The surface covered by this nanobody combines a largely hydrophobic helical face with a neighbouring strand and loops that carry acidic side chains. It belongs to a polymerase nucleotidyl transferase domain-containing protein from unclassified Euryarchaeota. All structures and binding outcomes here came from computational prediction, with nothing measured.

The target: MKDLRRIAEDFARRLKAKYGDRIERVVLFGSVARGDHRADSDVDLLVVTEDTSWAFRLRLAEDATECLAREGVYVSAKPVSPEELAGMKGTLFERNVRTEGHVLA

The starting nanobody: QVQLQESGGGLVQAGGSLRLSCKASGITFSIYVMTWYRQAPGKERELVALITPNGKPYTVDSVKGRFTISRDNVQNTVYLEMNNLKPEDTAVYYCNALDPLRSERYWGQGTQVTVSS

Structure prediction before any mutation:
């Protein structure tokens, strides 16, 4: 059985190593963060960054595809700016990320 | 409406070959990562191969050299050429389309591949 938490942690470390200070933090959320995931679940990551440009989204998509090829697991890495995240205050999504999320890097 | 339709499965003797096809409709096929998964009875579904929008293929080690993934962006179809088949390859094979920018995935219904010894 794949260890989805370990895969998420390794992916976050790879992102931080590759992009450095472009990434403020990487937050695990969703079923893997809650511990109620299935063996074939995707991994959900929030990538907190000021750079939410198309070019950076494409780089993250390529990184996720490489992880899929390597680990057989799709890591959904969603970039969000600190400002966008602050604007989600009061939503169910923001509450779930805040209460259930795990900062991985 | 997104539809993925697999075909080309069947019964084959060990050492034989099959070609699976997956025809997509309702998506802009050329931007999707196309993937083949398989699931044997009582086992977890596992990745077999994927091919990027620009045609870069990847296959897992257990099928490397025997299986080849390819795509035709004009026909909106992804293929899995399976050679030197072994009983261990027996599974339902699923096509998957992934938009990695939107984190959206679609699954086909599956096609059975059975390899007899």
């Amino acid at each position: 059985m794949k260890d989805l938490r370990r895969i998420a942690e390794d992916f976050a470390r790879r992102l931080k190593a590759k992009y450095g200070d472009r990434i403020e933090r990487v937050v695990l959320f969703g079923s893997v963060a809650r511990g109620d995931h299935r063996a074939d679940s995707d991994v959900d990551l929030l990538v907190v960054t000021e750079d939410t440009s198309w070019a950076f989204r494409l780089r993250l998509a390529e990184d996720a595809t490489e992880c899929l090829a390597r680990e057989g697991v799709y890591v959904s890495a969603k970039p969000v700016s600190p400002e966008e995240l602050a604007g989600m205050k009061g939503t169910l999504f923001e509450r779930n990320v805040r209460t259930e999320g795990h900062v991985l890097a | 409406q997104v539809q993925l339709q697999e075909s080309g499965g069947g019964l084959v003797q060990a050492g034989g070959s099959l070609r699976l096809s997956c025809k997509a409709s309702g998506i802009t096929f050329s931007i999707y990562v196309m993937t083949w998964y398989r699931q044997a009875p009582g086992k977890e579904r596992e990745l077999v191969a994927l091919i990027t929008p620009n045609g870069k293929p990847y296959t897992v080690d257990s099928v490397k050299g025997r299986f080849t993934i390819s795509r035709d962006n004009v026909q909106n179809t992804v293929y899995l050429e399976m050679n030197n088949l072994k009983p261990e390859d027996t599974a339902v094979y699923y096509c998957n389309a992934l938009d990695p920018l939107r984190s959206e995935r679609y699954w086909g219904q599956g096609t059975q591949v059975t390899v007899s010894s």

Residues are numbered sequentially along each chain, without an antibody numbering scheme. At the start, the binder's Val33, Leu47, Leu50 and Tyr58 covered the target's Thr65, Leu68, Ala69 and Gly72. In CDR3, Pro100 and Leu101 lay along the target helix, while Leu98, Ser103 and Arg105 gathered around the target's Tyr74. Each design was made from, and compared with, the best so far, called the reference.

## Tyr58Phe and Leu101Ile

The first design combined Tyr58Phe and Leu101Ile, and the modelled interaction got stronger. In CDR2, the ring at 58 lost its hydroxyl but stayed against the target's Ala69. In CDR3, leucine had reached the target's Trp54, Arg57, Leu58 and Ala61, whereas isoleucine kept only Trp54 and Leu58. Both new side chains plausibly suited their nonpolar partners, but neither could be credited alone. This design became the reference.

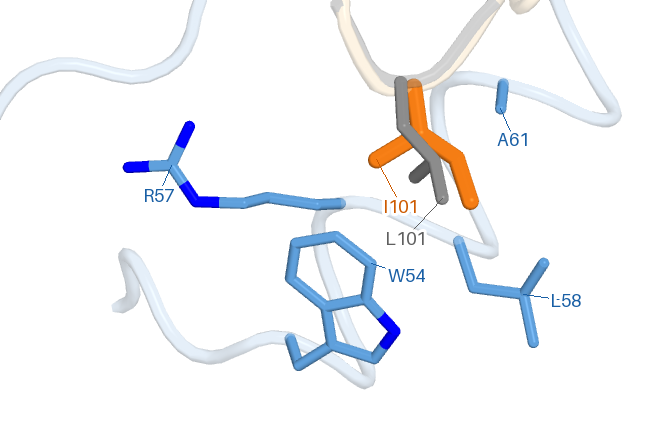
Leu101Ile beside the target's Trp54, Arg57, Leu58 and Ala61, with the old side chain gray, the new one orange and target residues blue. Throughout, dashed lines are the polar contacts of just the one model drawn; some don't hold up in repeat predictions, and the text doesn't count them.

## Phe58Trp

With Phe58Trp, computed binding went down. Tryptophan still rested on the target's Ala69, and the binder's Leu47 picked up a contact with Leu68. The contacts did not explain the decline, though the larger ring may have fitted less comfortably.

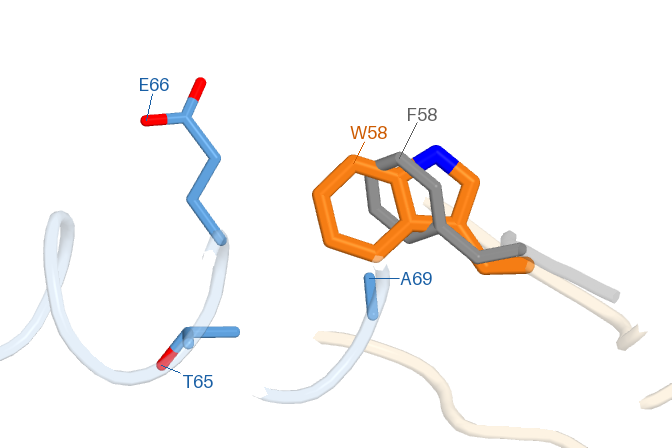
Phe58Trp with the target's Thr65, Glu66 and Ala69.

## Arg102Ile

Arg102Ile, in CDR3, was predicted to impair binding. Arginine had only grazed the target's Trp54, and isoleucine only grazed Lys78. Such faint contacts explained little; perhaps a side chain branching close to the backbone suited the loop poorly.

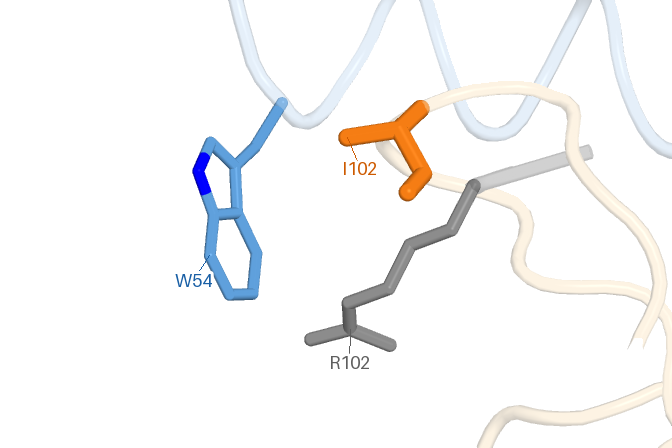
Arg102Ile near the target's Trp54.

## Leu98Ala

Leu98Ala scored far below the reference. The binder's leucine had lain against the target's Tyr74, and with alanine the complex could not be placed reliably. Cutting the side chain to a methyl group probably removed important hydrophobic support for that ring.

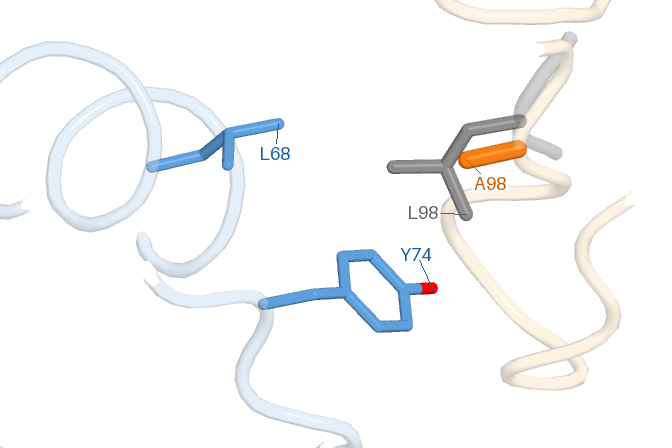
Leu98Ala with the target's Leu68 and Tyr74.

## Ser103His

Ser103His raised computed binding. Serine had hydrogen-bonded to the target's Tyr74 and Ser76; histidine kept both partners and also leaned against Lys78. Its polar ring apparently added contact along the strand without sacrificing hydrogen bonds. The change was carried forward.

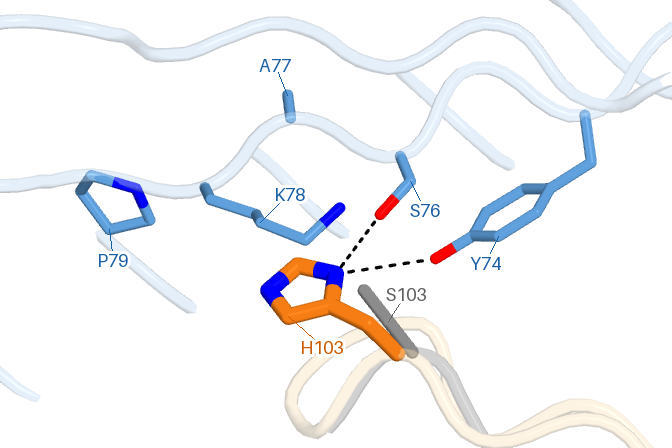
Ser103His beside the target's Tyr74, Ser76 and Lys78.

## Phe29Val

Phe29Val left predicted binding about the same. Neither side chain at this CDR1 position made a lasting contact with the target, which probably explained the tolerance. The reference kept phenylalanine.

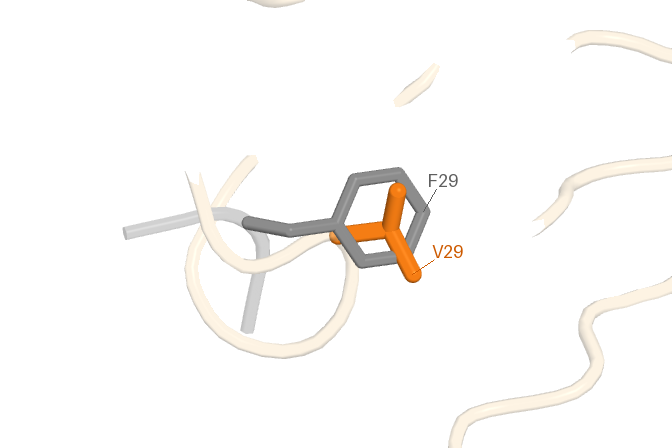
Phe29Val, with no target residue close enough to be drawn.

## Leu50Tyr and Asp99Arg

When Leu50Tyr was paired with Asp99Arg, computed binding fell sharply. The binder's Leu50 had covered the target's Leu68 and Ala69, while Asp99 had just brushed Tyr74. The new complex had no dependable arrangement. Crowding by tyrosine or the charge reversal in CDR3 could have been responsible, and this design could not separate them.

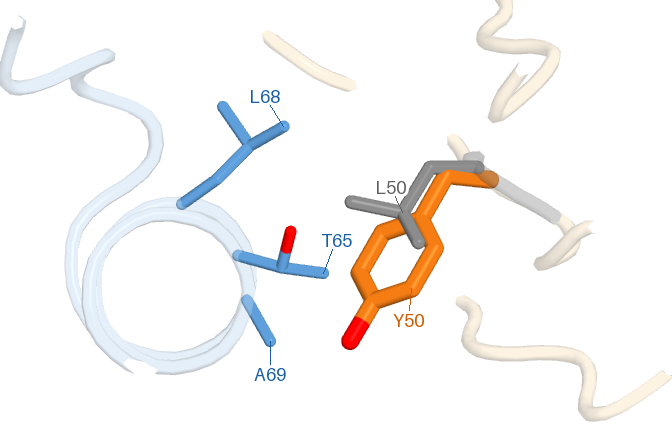
Leu50Tyr with the target's Thr65, Leu68 and Ala69.

## His103Thr

His103Thr made the modelled interaction much weaker. Threonine touched and hydrogen-bonded to the target's Ser76, but lost histidine's bond to Tyr74 and its contact with Lys78. Small size alone seemed an unlikely cause, since serine had bonded to both Tyr74 and Ser76. Threonine's extra methyl may have hindered that geometry.

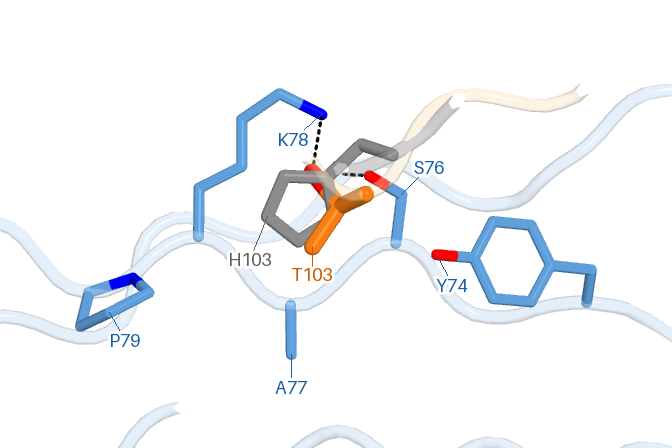
His103Thr beside the target's Tyr74, Ser76 and Lys78.

## Pro100Leu and Arg102Gln

Together, Pro100Leu and Arg102Gln scored well below the reference. Leucine kept proline's contact with the target's Ala61 and added Tyr74, while glutamine lost arginine's faint touch on Trp54. The binder's Val33 also came away from Thr65. Proline restricts the backbone, so its removal may have loosened CDR3, although neither change was tested alone.

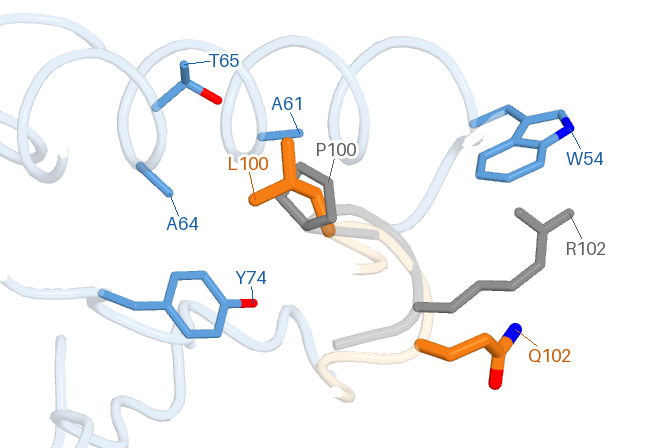
Pro100Leu and Arg102Gln with the target's Trp54, Ala61, Thr65 and Tyr74.

## Arg102Lys and His103Lys

The pairing of Arg102Lys and His103Lys was predicted to impair binding severely. Lys102 made no persistent contact. Lys103 formed salt bridges with the target's Asp42 and Asp44 and lay against Tyr74 and Ser76, but histidine's hydrogen bonds and Lys78 contact were gone. The backbone of the binder's Pro100 gained a hydrogen bond to Tyr74, while its Glu44 and Leu47 left the target's Ala39 and Gly72. The new charge pairs apparently could not offset the losses, whichever change caused them.

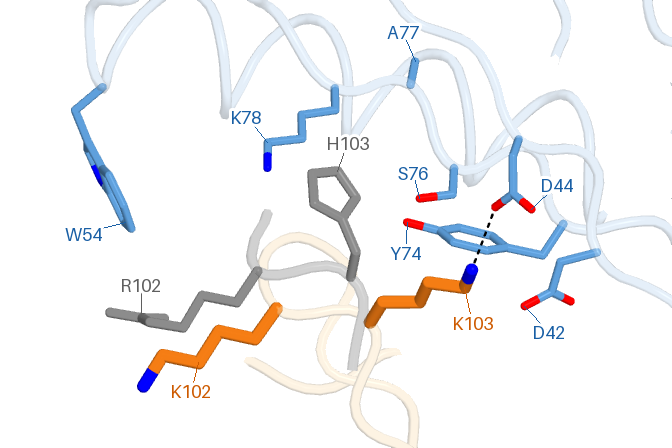
His103Lys and Arg102Lys with the target's Asp42, Asp44, Trp54, Tyr74 and Ser76.

## Leu50Lys

Computed binding declined with Leu50Lys. Lysine kept the target's Leu68, gave up Ala69 and hydrogen-bonded to the backbone of Gly72. The whole binder shifted: its Val33 and Thr52 settled on Leu68, and its Glu44 formed a salt bridge with the target's Arg38, while contacts with Thr65, Ala39 and Gly72 were lost by Val33, Glu44 and Leu47, respectively. A charged tip seemed ill suited to the nonpolar patch that leucine had covered.

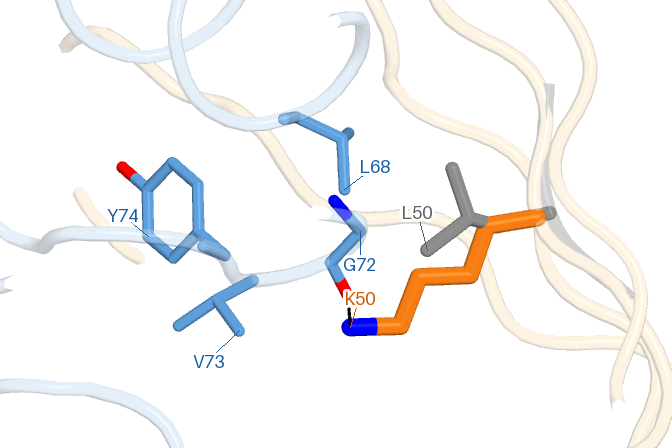
Leu50Lys with the target's Leu68, Gly72, Val73 and Tyr74, the old binder overlaid on the new pose.

## Leu50Ser and Pro100Gln

Leu50Ser with Pro100Gln greatly weakened the modelled interaction. Serine retained the target's Leu68 but not Ala69. Glutamine stayed on Ala61 and added a hydrogen bond to Thr65. The binder's Thr52 replaced Val33 against Thr65, and its Glu44 left Ala39. Reduced hydrophobic cover, a more flexible loop or both may have outweighed the new bond.

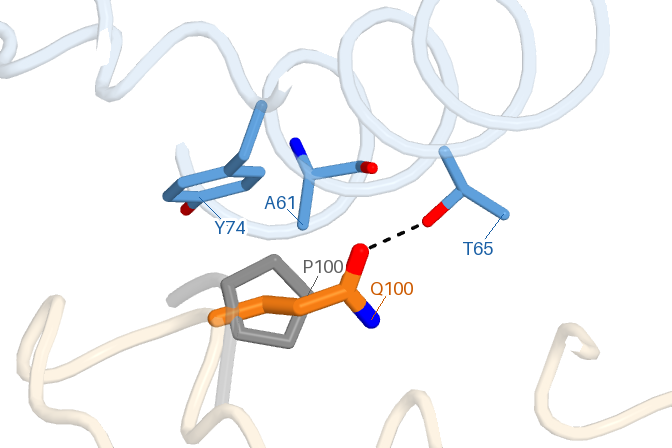
Pro100Gln with the target's Ala61, Thr65 and Tyr74.

## Arg102Met

Arg102Met scored roughly level with the reference. The light touch on the target's Trp54 disappeared, and methionine found no regular partner. The positive charge therefore seemed dispensable, and the contrast with isoleucine hinted that shape mattered more. Arginine stayed in the reference.

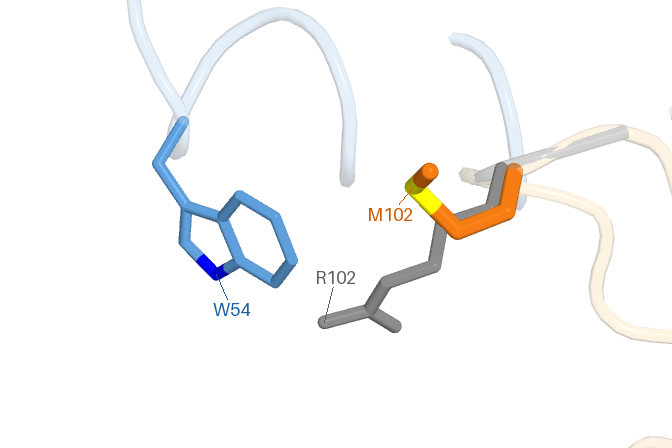
Arg102Met near the target's Trp54.

## Leu50Val

Leu50Val brought a large drop in computed binding. Valine kept the target's Ala69 but exchanged Leu68 for Thr65. The binder's Thr52 and Phe58 also met Thr65, and its Asn54 hydrogen-bonded to Glu62. Meanwhile, the binder's Glu44, Leu47 and Ile101 lost Ala39, Gly72 and Leu58, respectively. Being hydrophobic was evidently not enough; leucine's length and shape seemed necessary to span Leu68 and Ala69.

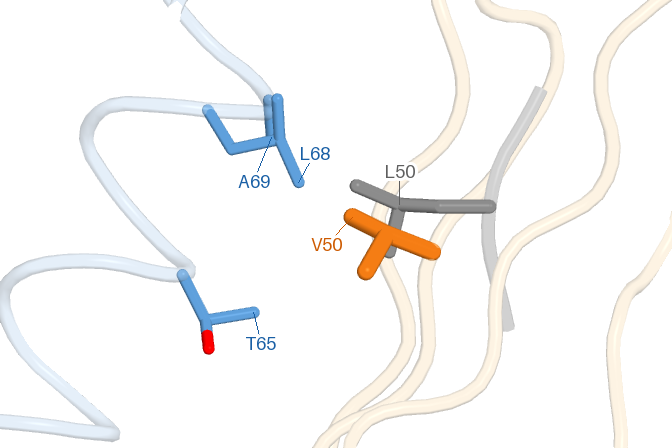
Leu50Val with the target's Thr65, Leu68 and Ala69.

## Thr35Val

Thr35Val was predicted to improve binding. The change swapped a hydroxyl for a methyl in CDR1, and both side chains only skimmed the target's Leu68. Elsewhere, the binder's framework Arg45 gained a salt bridge with the target's Asp40. Valine may have suited the nonpolar surroundings better, though the local contacts did not explain the gain. This became the reference.

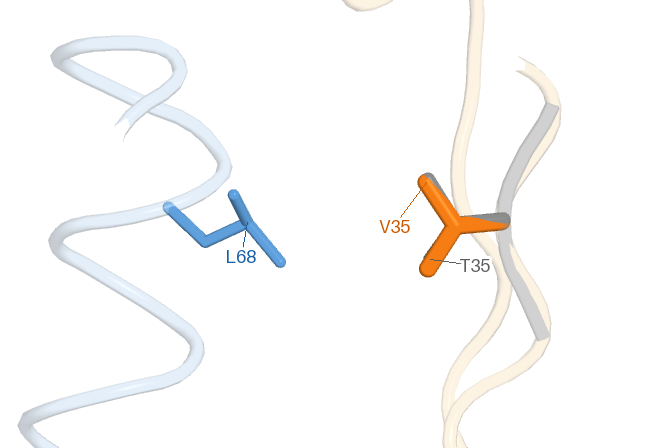
Thr35Val near the target's Leu68.

## Asn54Gly

Asn54Gly made little difference to the modelled interaction. Neither residue at this CDR2 position engaged the target consistently, so removing the side chain appeared to cost nothing. The reference retained asparagine.

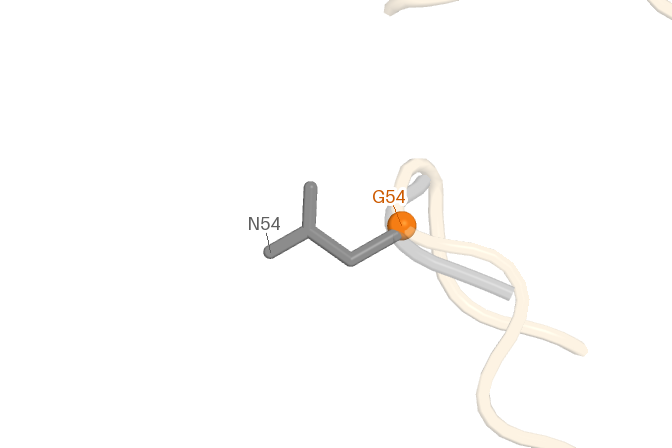
Asn54Gly, with no target residue near enough to be drawn.

## The resulting nanobody

The best design overall carried Thr35Val, Tyr58Phe, Leu101Ile and Ser103His. It scored far above the starting nanobody, and its interface was predicted with confidence.

Its sequence: QVQLQESGGGLVQAGGSLRLSCKASGITFSIYVMVWYRQAPGKERELVALITPNGKPFTVDSVKGRFTISRDNVQNTVYLEMNNLKPEDTAVYYCNALDPIRHERYWGQGTQVTVSS

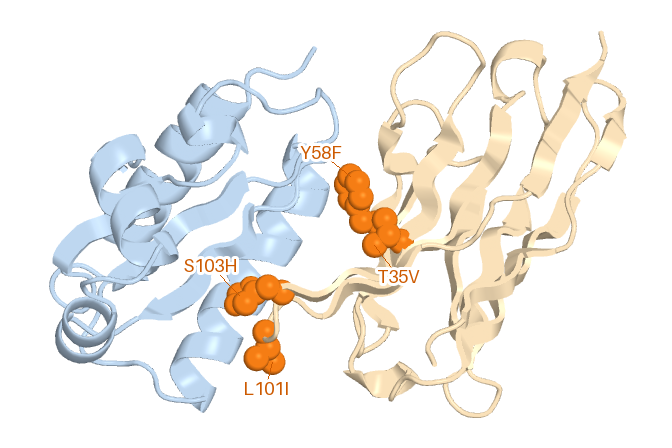
The whole final complex, with the target pale blue, the binder pale orange and side chains that differ from the start as orange spheres.

## What the predictions favored

Along the target's helix, the predictions favored well-fitted nonpolar side chains: the binder's Leu50 across Leu68 and Ala69, Phe58 on Ala69, Val33 on Thr65, Pro100 on Ala61 and Ile101 on Leu58. Valine was preferred to threonine at binder position 35.

Around the target's Tyr74, they favored Leu98 for hydrophobic support and His103 for hydrogen bonds to Tyr74 and Ser76, plus contact with Lys78. The binder's Arg45 and Arg105 paired with the target's Asp40 and Asp42, although neither arginine was varied. Binder positions 29 and 54 tolerated the changes tried, and 102 accepted methionine.

The predictions argued against valine or lysine at binder position 50, tryptophan at 58, alanine at 98, isoleucine at 102 and threonine at 103. Replacing Pro100 also looked risky, though it was only tried alongside other changes. New hydrogen bonds and salt bridges were generally not worth pursuing at the cost of the existing fit on the helix and around Tyr74.